Residue replacements in a minibinder against a bacterial histidine phosphatase family protein

The target was a bacterial histidine phosphatase family protein.

Target sequence: MTTFYFVRHGHMDTSMAGKKFYKDFSYNMMTLSEKGIGQIKETAKDVRLANAELIIASPFGRTLHSAAILSKELNIDMKVETDLHEWLADAVSYDFLPDDIAEKSYKALSENEGRHPIGETCLWESAEQMKKRVMKVLDKYKDFDSVIVVCHGTLMQYVLGIPHPENGQIEVLTY

Starting binder sequence: SERFKELIKKKRDLDKIVDVLDEKIKKEEEEDEKKGIKESKELKELKEEKRKVQTVLYKVEFLLSIQ

Computed backbone of the complex, before any changes:
């Protein structure tokens, strides 16, 4: 059995939004604020993480920065796993959607508790779809006893069946 | 884009509201502890207000993540 400690990334620094490099690059390239750095340093002190053997992380700026802090504070290696990415509003074409359509998908996810309504074609990623890709990643690390998983709020909410977590929050999955 | 700038401003405003609520919650937790109360009505109401603000914040953060 392996214990997985899911950690939501820290608070983001948006001070450079729309400036220089960030004029044409997405929000997903932005890293942590000073508050976010502090949140993750505090998370690193949690006794549940003391014997973690490895960190695996989503490939986004906010999750990679969080993972790097944990790696330094705990003195353990980290790996990057693309399939730990956040929830997708379009899991059919993998496109960015117009804001109004994407917002409707986000609302539908919540109202249906992560399930696709029977008989409907849905673009948005279901909880079952998220769980499948996340568990496939976790299966690669079952030779470890304790692994930290640095990822995202909506992913944690629907894969772990919890309310949307706060920045730096730890949630435990053993299997 | 103008939409991206609007969403960034909204996230910043919501982040500030959460910070204010966190300060109020911390103060109320200290007051409840002094009174020997686990969780007063006032503390419950503050936590509920925070959850409502966070629901909007998480939607804005999602919209930002897709541009």
């Amino acid at each position: 059995m392996t214990t997985f400690y899911f950690v939501r990334h820290g608070h983001m620094d948006t001070s450079m939004a729309g400036k220089k490099f960030y004029k044409d690059f997405s929000y997903n390239m932005m890293t942590l604020s000073e508050k976010g750095i502090g949140q993750i340093k505090e998370t690193a002190k949690d006794v549940r993480l003391a014997n973690a053997e490895l960190i695996i992380a989503s490939p986004f700026g906010r999750t990679l920065h969080s993972a790097a802090i944990l790696s330094k504070e705990l003195n353990i290696d980290m790996k990057v796993e693309t399939d730990l990415h956040e929830w997708l509003a379009d899991a059919v074409s993998y496109d960015f959607l117009p804001d109004d359509i994407a917002e409707k998908s986000y609302k539908a996810l919540s109202e249906n508790e992560g399930r696709h309504p029977i008989g409907e074609t849905c673009l948005w990623e279901s909880a079952e779809q998220m769980k499948k890709r996340v568990m496939k990643v976790l299966d690669k690390y079952k030779d470890f006893d304790s692994v930290i998983v640095v990822c995202h709020g909506t992913l944690m909410q629907y894969v772990l069946g919890i309310p949307h977590p706060e920045n730096g929050q730890i949630e435990v999955l053993t299997y | 884009s103008e939409r991206f700038k609007e969403l960034i401003k909204k996230k910043r405003d919501l982040d500030k509201i959460v910070d204010v609520l966190d300060e109020k919650i911390k103060k109320e937790e200290e007051e409840d502890e002094k009174k020997g109360i686990k969780e007063s009505k006032e503390l419950k109401e503050l936590k509920e207000e925070k959850r409502k603000v966070q629901t909007v914040l998480y939607k804005v953060e999602f919209l930002l993540s897709i541009q």

All structures and binding outcomes here are predictions, with no measurements behind them.

Putting R3→Q + F4→E + D15→T into the binder sharply lowered predicted affinity relative to the starting sequence, which served as the reference. In the binder's first helix, R3 had formed a salt bridge with target D99, F4 had rested against A17 and Y27, and D15 had hydrogen-bonded to H11. The design could not be placed reliably, although a carboxylate plausibly suited the nonpolar site of F4 poorly.

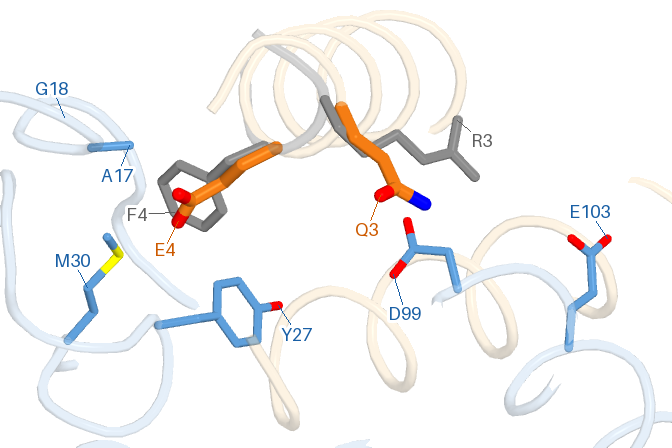
F4→E and R3→Q overlaid on the reference pose near target A17, Y27 and D99, with old side chains gray, new ones orange and target residues blue. Each close-up shows one of several predicted models, with close polar atoms joined by dashes; the text counts only contacts that most of the models share.

Computationally, the binder carrying I8→T + D15→I bound far less favorably than the reference. Binder I8 had nestled among target T14, A17 and Y27. Threonine offered less nonpolar surface there, and isoleucine at 15 could not hydrogen-bond to target H11. Either loss may have mattered, but no dependable pose emerged.

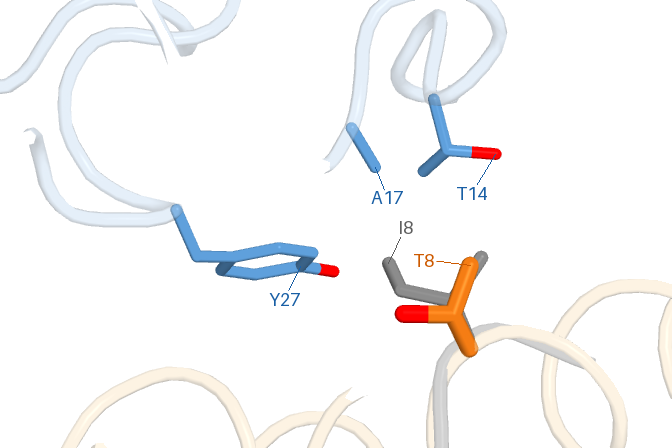
I8→T overlaid on the reference pose beside target T14, A17 and Y27.

I8→V + Q54→N + Y58→T was likely to be strongly detrimental to binding. In the binder's second helix, Q54 had grazed target E166 and Y58 had lain against H164. All three replacements shortened side chains, which may have left gaps along both helices. The binding mode was uncertain.

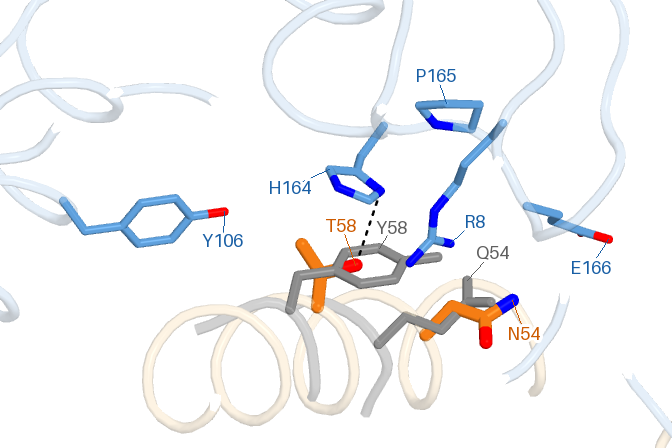
Y58→T and Q54→N with target H164, P165 and E166.

The design with R12→Q + Y58→W + S65→T was predicted to underperform the reference by a wide margin. Binder R12 had hydrogen-bonded to target T14, including its backbone, while S65 had contacted Y27 and made a backbone hydrogen bond with N28. Glutamine may have been too short to substitute for arginine, but without a credible pose the effects could not be separated.

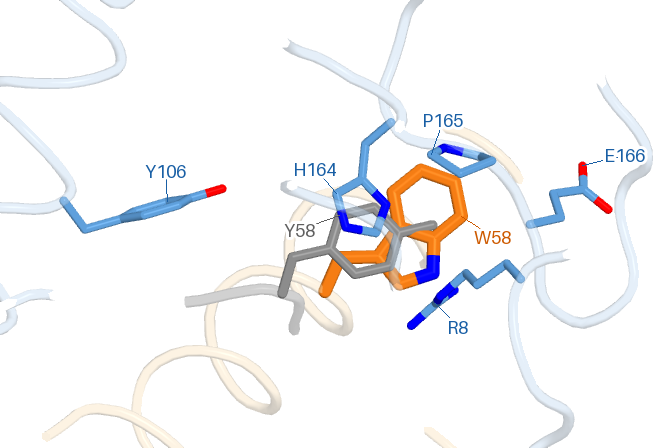
Y58→W with target Y106, H164 and E166.

K50→E + Q54→F + L63→F probably made a much worse binder. Reversing the charge of binder K50 turned a salt-bridge partner of target E166 into a potential source of repulsion. The phenylalanines added bulk where Q54 and L63 had met target E166 and E103. The model found no convincing placement.

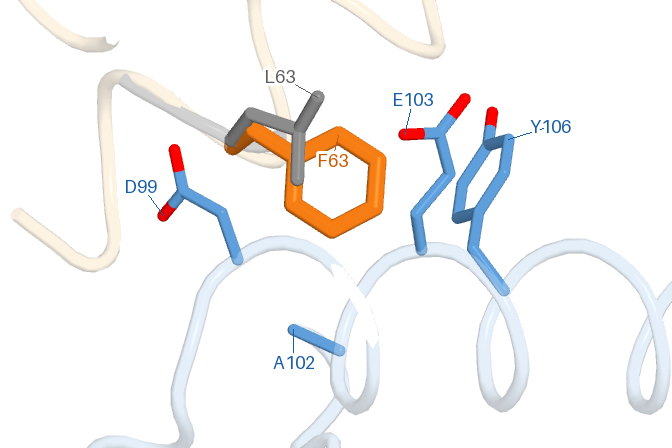
L63→F overlaid on the reference pose near target A102, E103 and Y106.

With Y58→W + F62→E + I66→Q, predicted affinity rose, and this design became the reference. Binder W58 kept the contact with target H164. F62 had lain among target W87, A89, A102 and Y106; E62 retained W87 and Y106 and hydrogen-bonded to T154, despite approaching the like-charged E86. Q66 exchanged the isoleucine's contact with target F96 for hydrogen bonds to the backbone of W87 and A89. Elsewhere, binder R3 gained a salt bridge with target E103, and S65 added hydrogen bonds to N28 and R62. Satisfying these polar groups may have driven the gain, although no replacement was isolated.

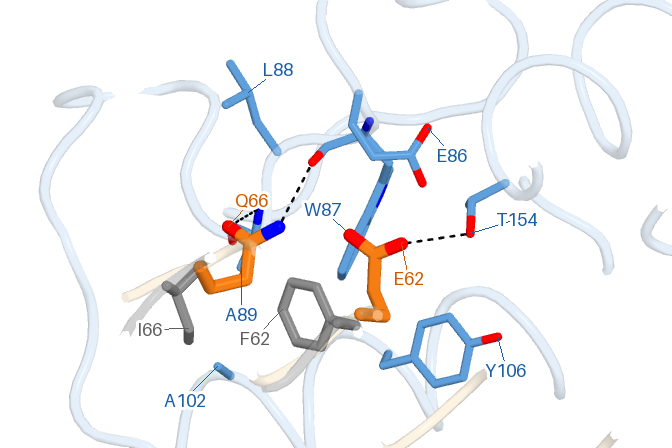
F62→E and I66→Q with target E86, W87, A89, Y106 and T154.

In the model, the binder carrying R3→G + E61→A bound far less favorably than the reference. The replacements removed the side chains that had formed salt bridges from binder R3 to target D99 and E103, and from binder E61 to target R8. Glycine may also have loosened the helix. No trustworthy pose was obtained.

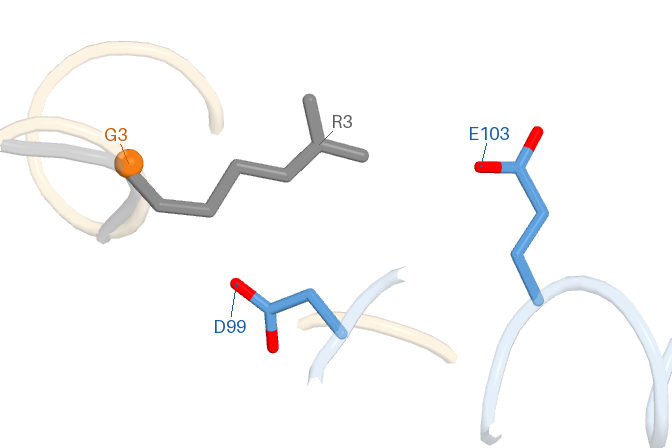
R3→G overlaid on the reference pose beside target D99 and E103.

R3→H + Q66→N was expected to harm binding severely. Neither new side chain held a persistent target contact, and binder F4 lost its contact with target A17. Histidine is shorter than arginine and mostly uncharged, while asparagine may have fallen short of the target backbone that Q66 had reached.

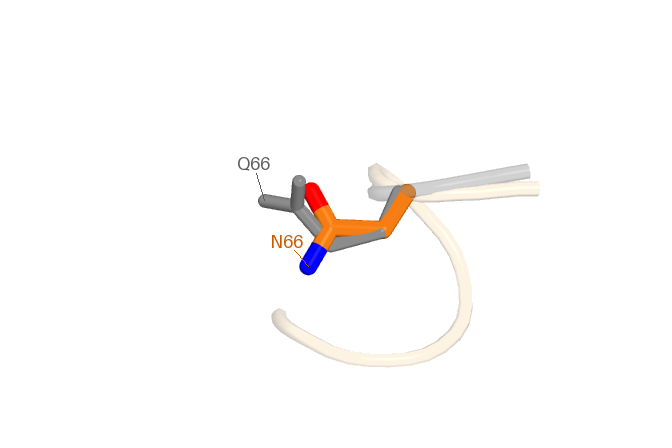
Q66→N with the previous binder overlaid on the new pose and no target residue close enough to draw.

When assessed computationally, D15→T + E61→Y + L64→F fell far below the reference. The design gave up the binder carboxylates that had engaged target H11 and R8, and enlarged L64, which had leaned on target Y27. Lost polar pairing or crowding could have been responsible, but the pose was too uncertain to tell.

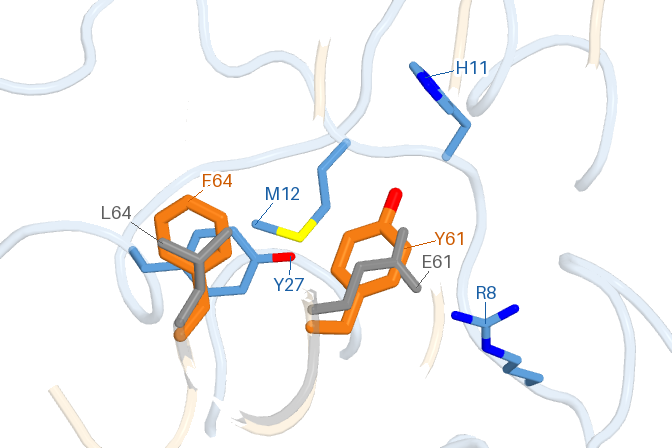
E61→Y and L64→F overlaid on the reference pose near target R8, H11 and Y27.

F4→Y + R12→W probably gave a worse binder. Binder Y4 only brushed target A17, Y27, M30 and D99, whereas F4 had sat firmly against A17. W12 skimmed target T14 without the arginine's hydrogen bonds, and binder R3 lost its salt bridge with D99. The larger aromatic groups apparently seated the first helix less well.

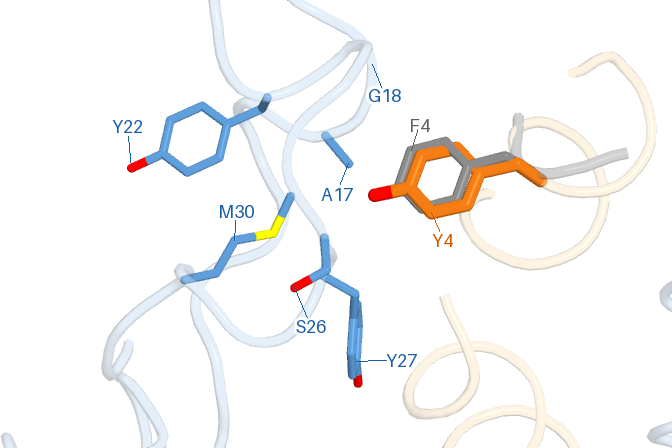
F4→Y with target A17, Y27 and M30.

Introducing R51→A + Q54→T caused a large fall in predicted affinity. Binder R51 and Q54 had made only glancing contact with target H164 and E166, and their replacements made none consistently. Such small contact changes did not explain the size of the loss.

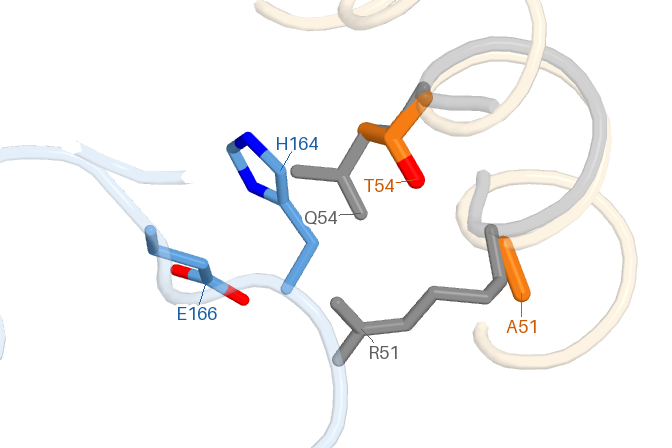
R51→A and Q54→T with target H164 and E166.

Computationally, the binder carrying D22→E + S65→T bound more favorably than the reference and replaced it. Binder D22 had lacked a stable partner, whereas the longer E22 formed a salt bridge with target K35. T65 kept the backbone hydrogen bond with target N28 and the bond to R62, lost the other bond to N28, and added contact with E86. Binder W58 also gained contact with target E166. Either replacement could have supplied the benefit. Both S65→T and Y58→W had now appeared in improved designs, which cast suspicion on R12→Q in their earlier combination, although the backgrounds differed.

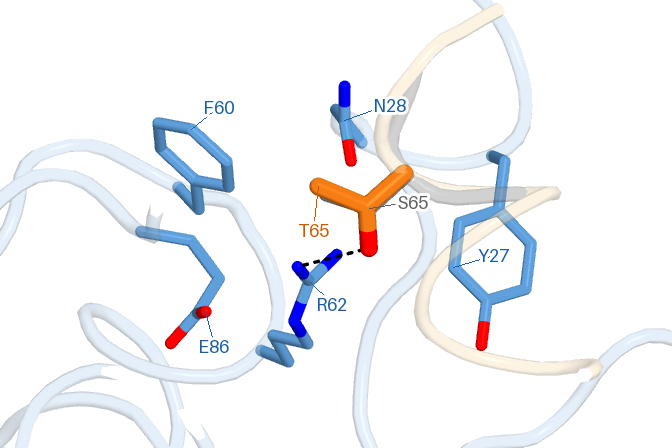
S65→T with target N28, R62 and E86.

T55→I + K59→F + Q67→M was likely to be highly detrimental to binding. Binder K59 had formed a salt bridge with target E103 and lain against Y106, Q67 had lightly touched D24 and F96, and T55 had had no regular partner. The pose shifted, and none of the new side chains engaged the target consistently. Binder W58 and Q66 also lost contact with target E166 and L88, respectively.

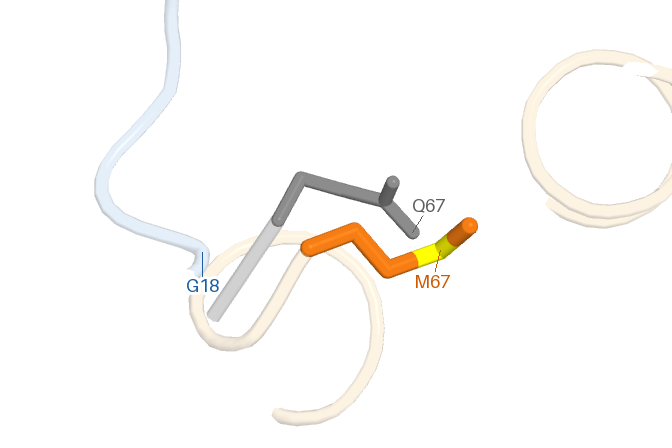
Q67→M near target G18, with the previous binder overlaid on the new pose.

The design with K59→Q + E62→F was predicted to perform far worse than the reference. Binder Q59 retained target Y106 but lost E103. The restored F62 contacted target W87, A102 and Y106 but could not hydrogen-bond to T154. Binder Q66 lost its packing against target W87 and L88, and W58 no longer met E166. This was consistent with E62 helping to position the second helix, although Q59 may have contributed to the loss.

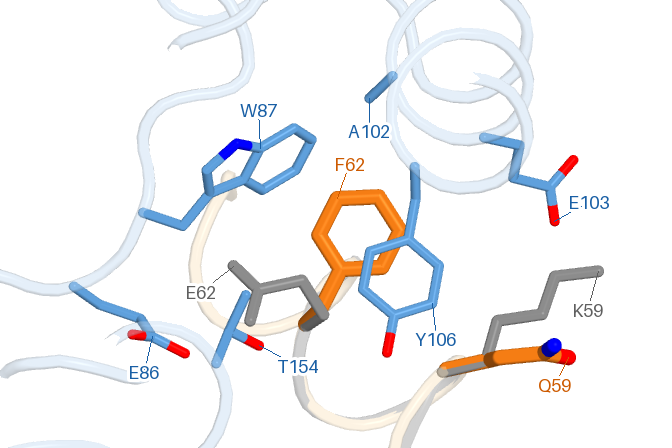
E62→F and K59→Q with target W87, E103, Y106 and T154.

K5→M + K59→F was probably a neutral change for binding, and the reference was retained. Binder M5 reached target A17 and G18, whereas K5 had made no lasting contact. F59 lay against target E103 and Y106 without the salt bridge. Either that bridge was dispensable or M5 compensated for it, so K59→F alone did not appear to explain the earlier shift in pose.

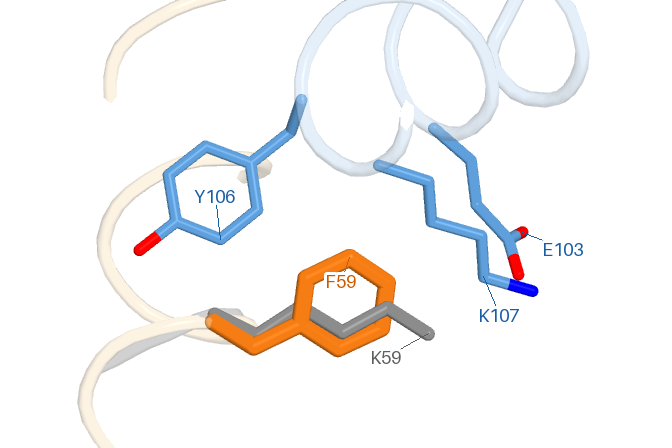
K59→F with target E103, Y106 and K107.

The best design carried D22→E + Y58→W + F62→E + S65→T + I66→Q. It was predicted to bind far better than the starting binder, with a confidently modelled interface.

Final binder sequence: SERFKELIKKKRDLDKIVDVLEEKIKKEEEEDEKKGIKESKELKELKEEKRKVQTVLWKVEELLTQQ

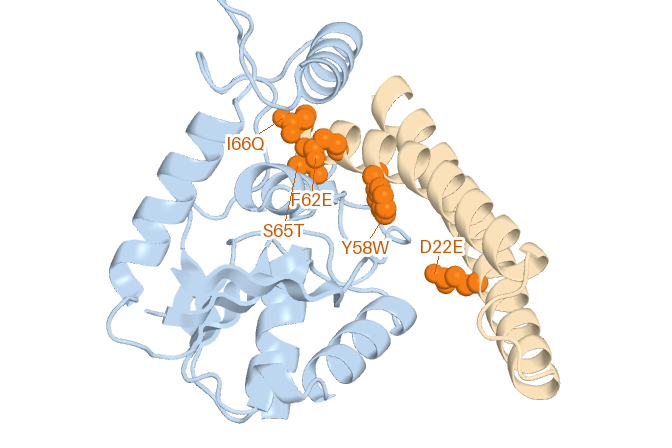
The final complex, with the target pale blue, the binder pale orange and side chains that differ from the start shown as orange spheres.

Overall, the predictions favored a first helix with nonpolar F4 and I8 against target A17 and Y27, long basic R3 and R12 at target D99 and T14, and acidic D15, D19 and E22 facing target H11 and K35. On the second helix, they favored basic K50 and aromatic W58 at the target's H164–E166 loop, acidic E61 opposite target R8, and leucines at 63 and 64. Binder E62, T65 and Q66 supplied polar groups of suitable reach for target T154, N28, R62 and the W87–A89 backbone. Position 59 tolerated phenylalanine when accompanied by M5.

The predictions disfavored designs that shortened binder residues 3, 8, 51, 54 or 66, removed the carboxylates at 15, 61 or 62, reversed the charge at 50, or placed larger aromatic groups at 4, 12, 63 or 64. Because every design combined replacements, these preferences remain inferences about individual positions.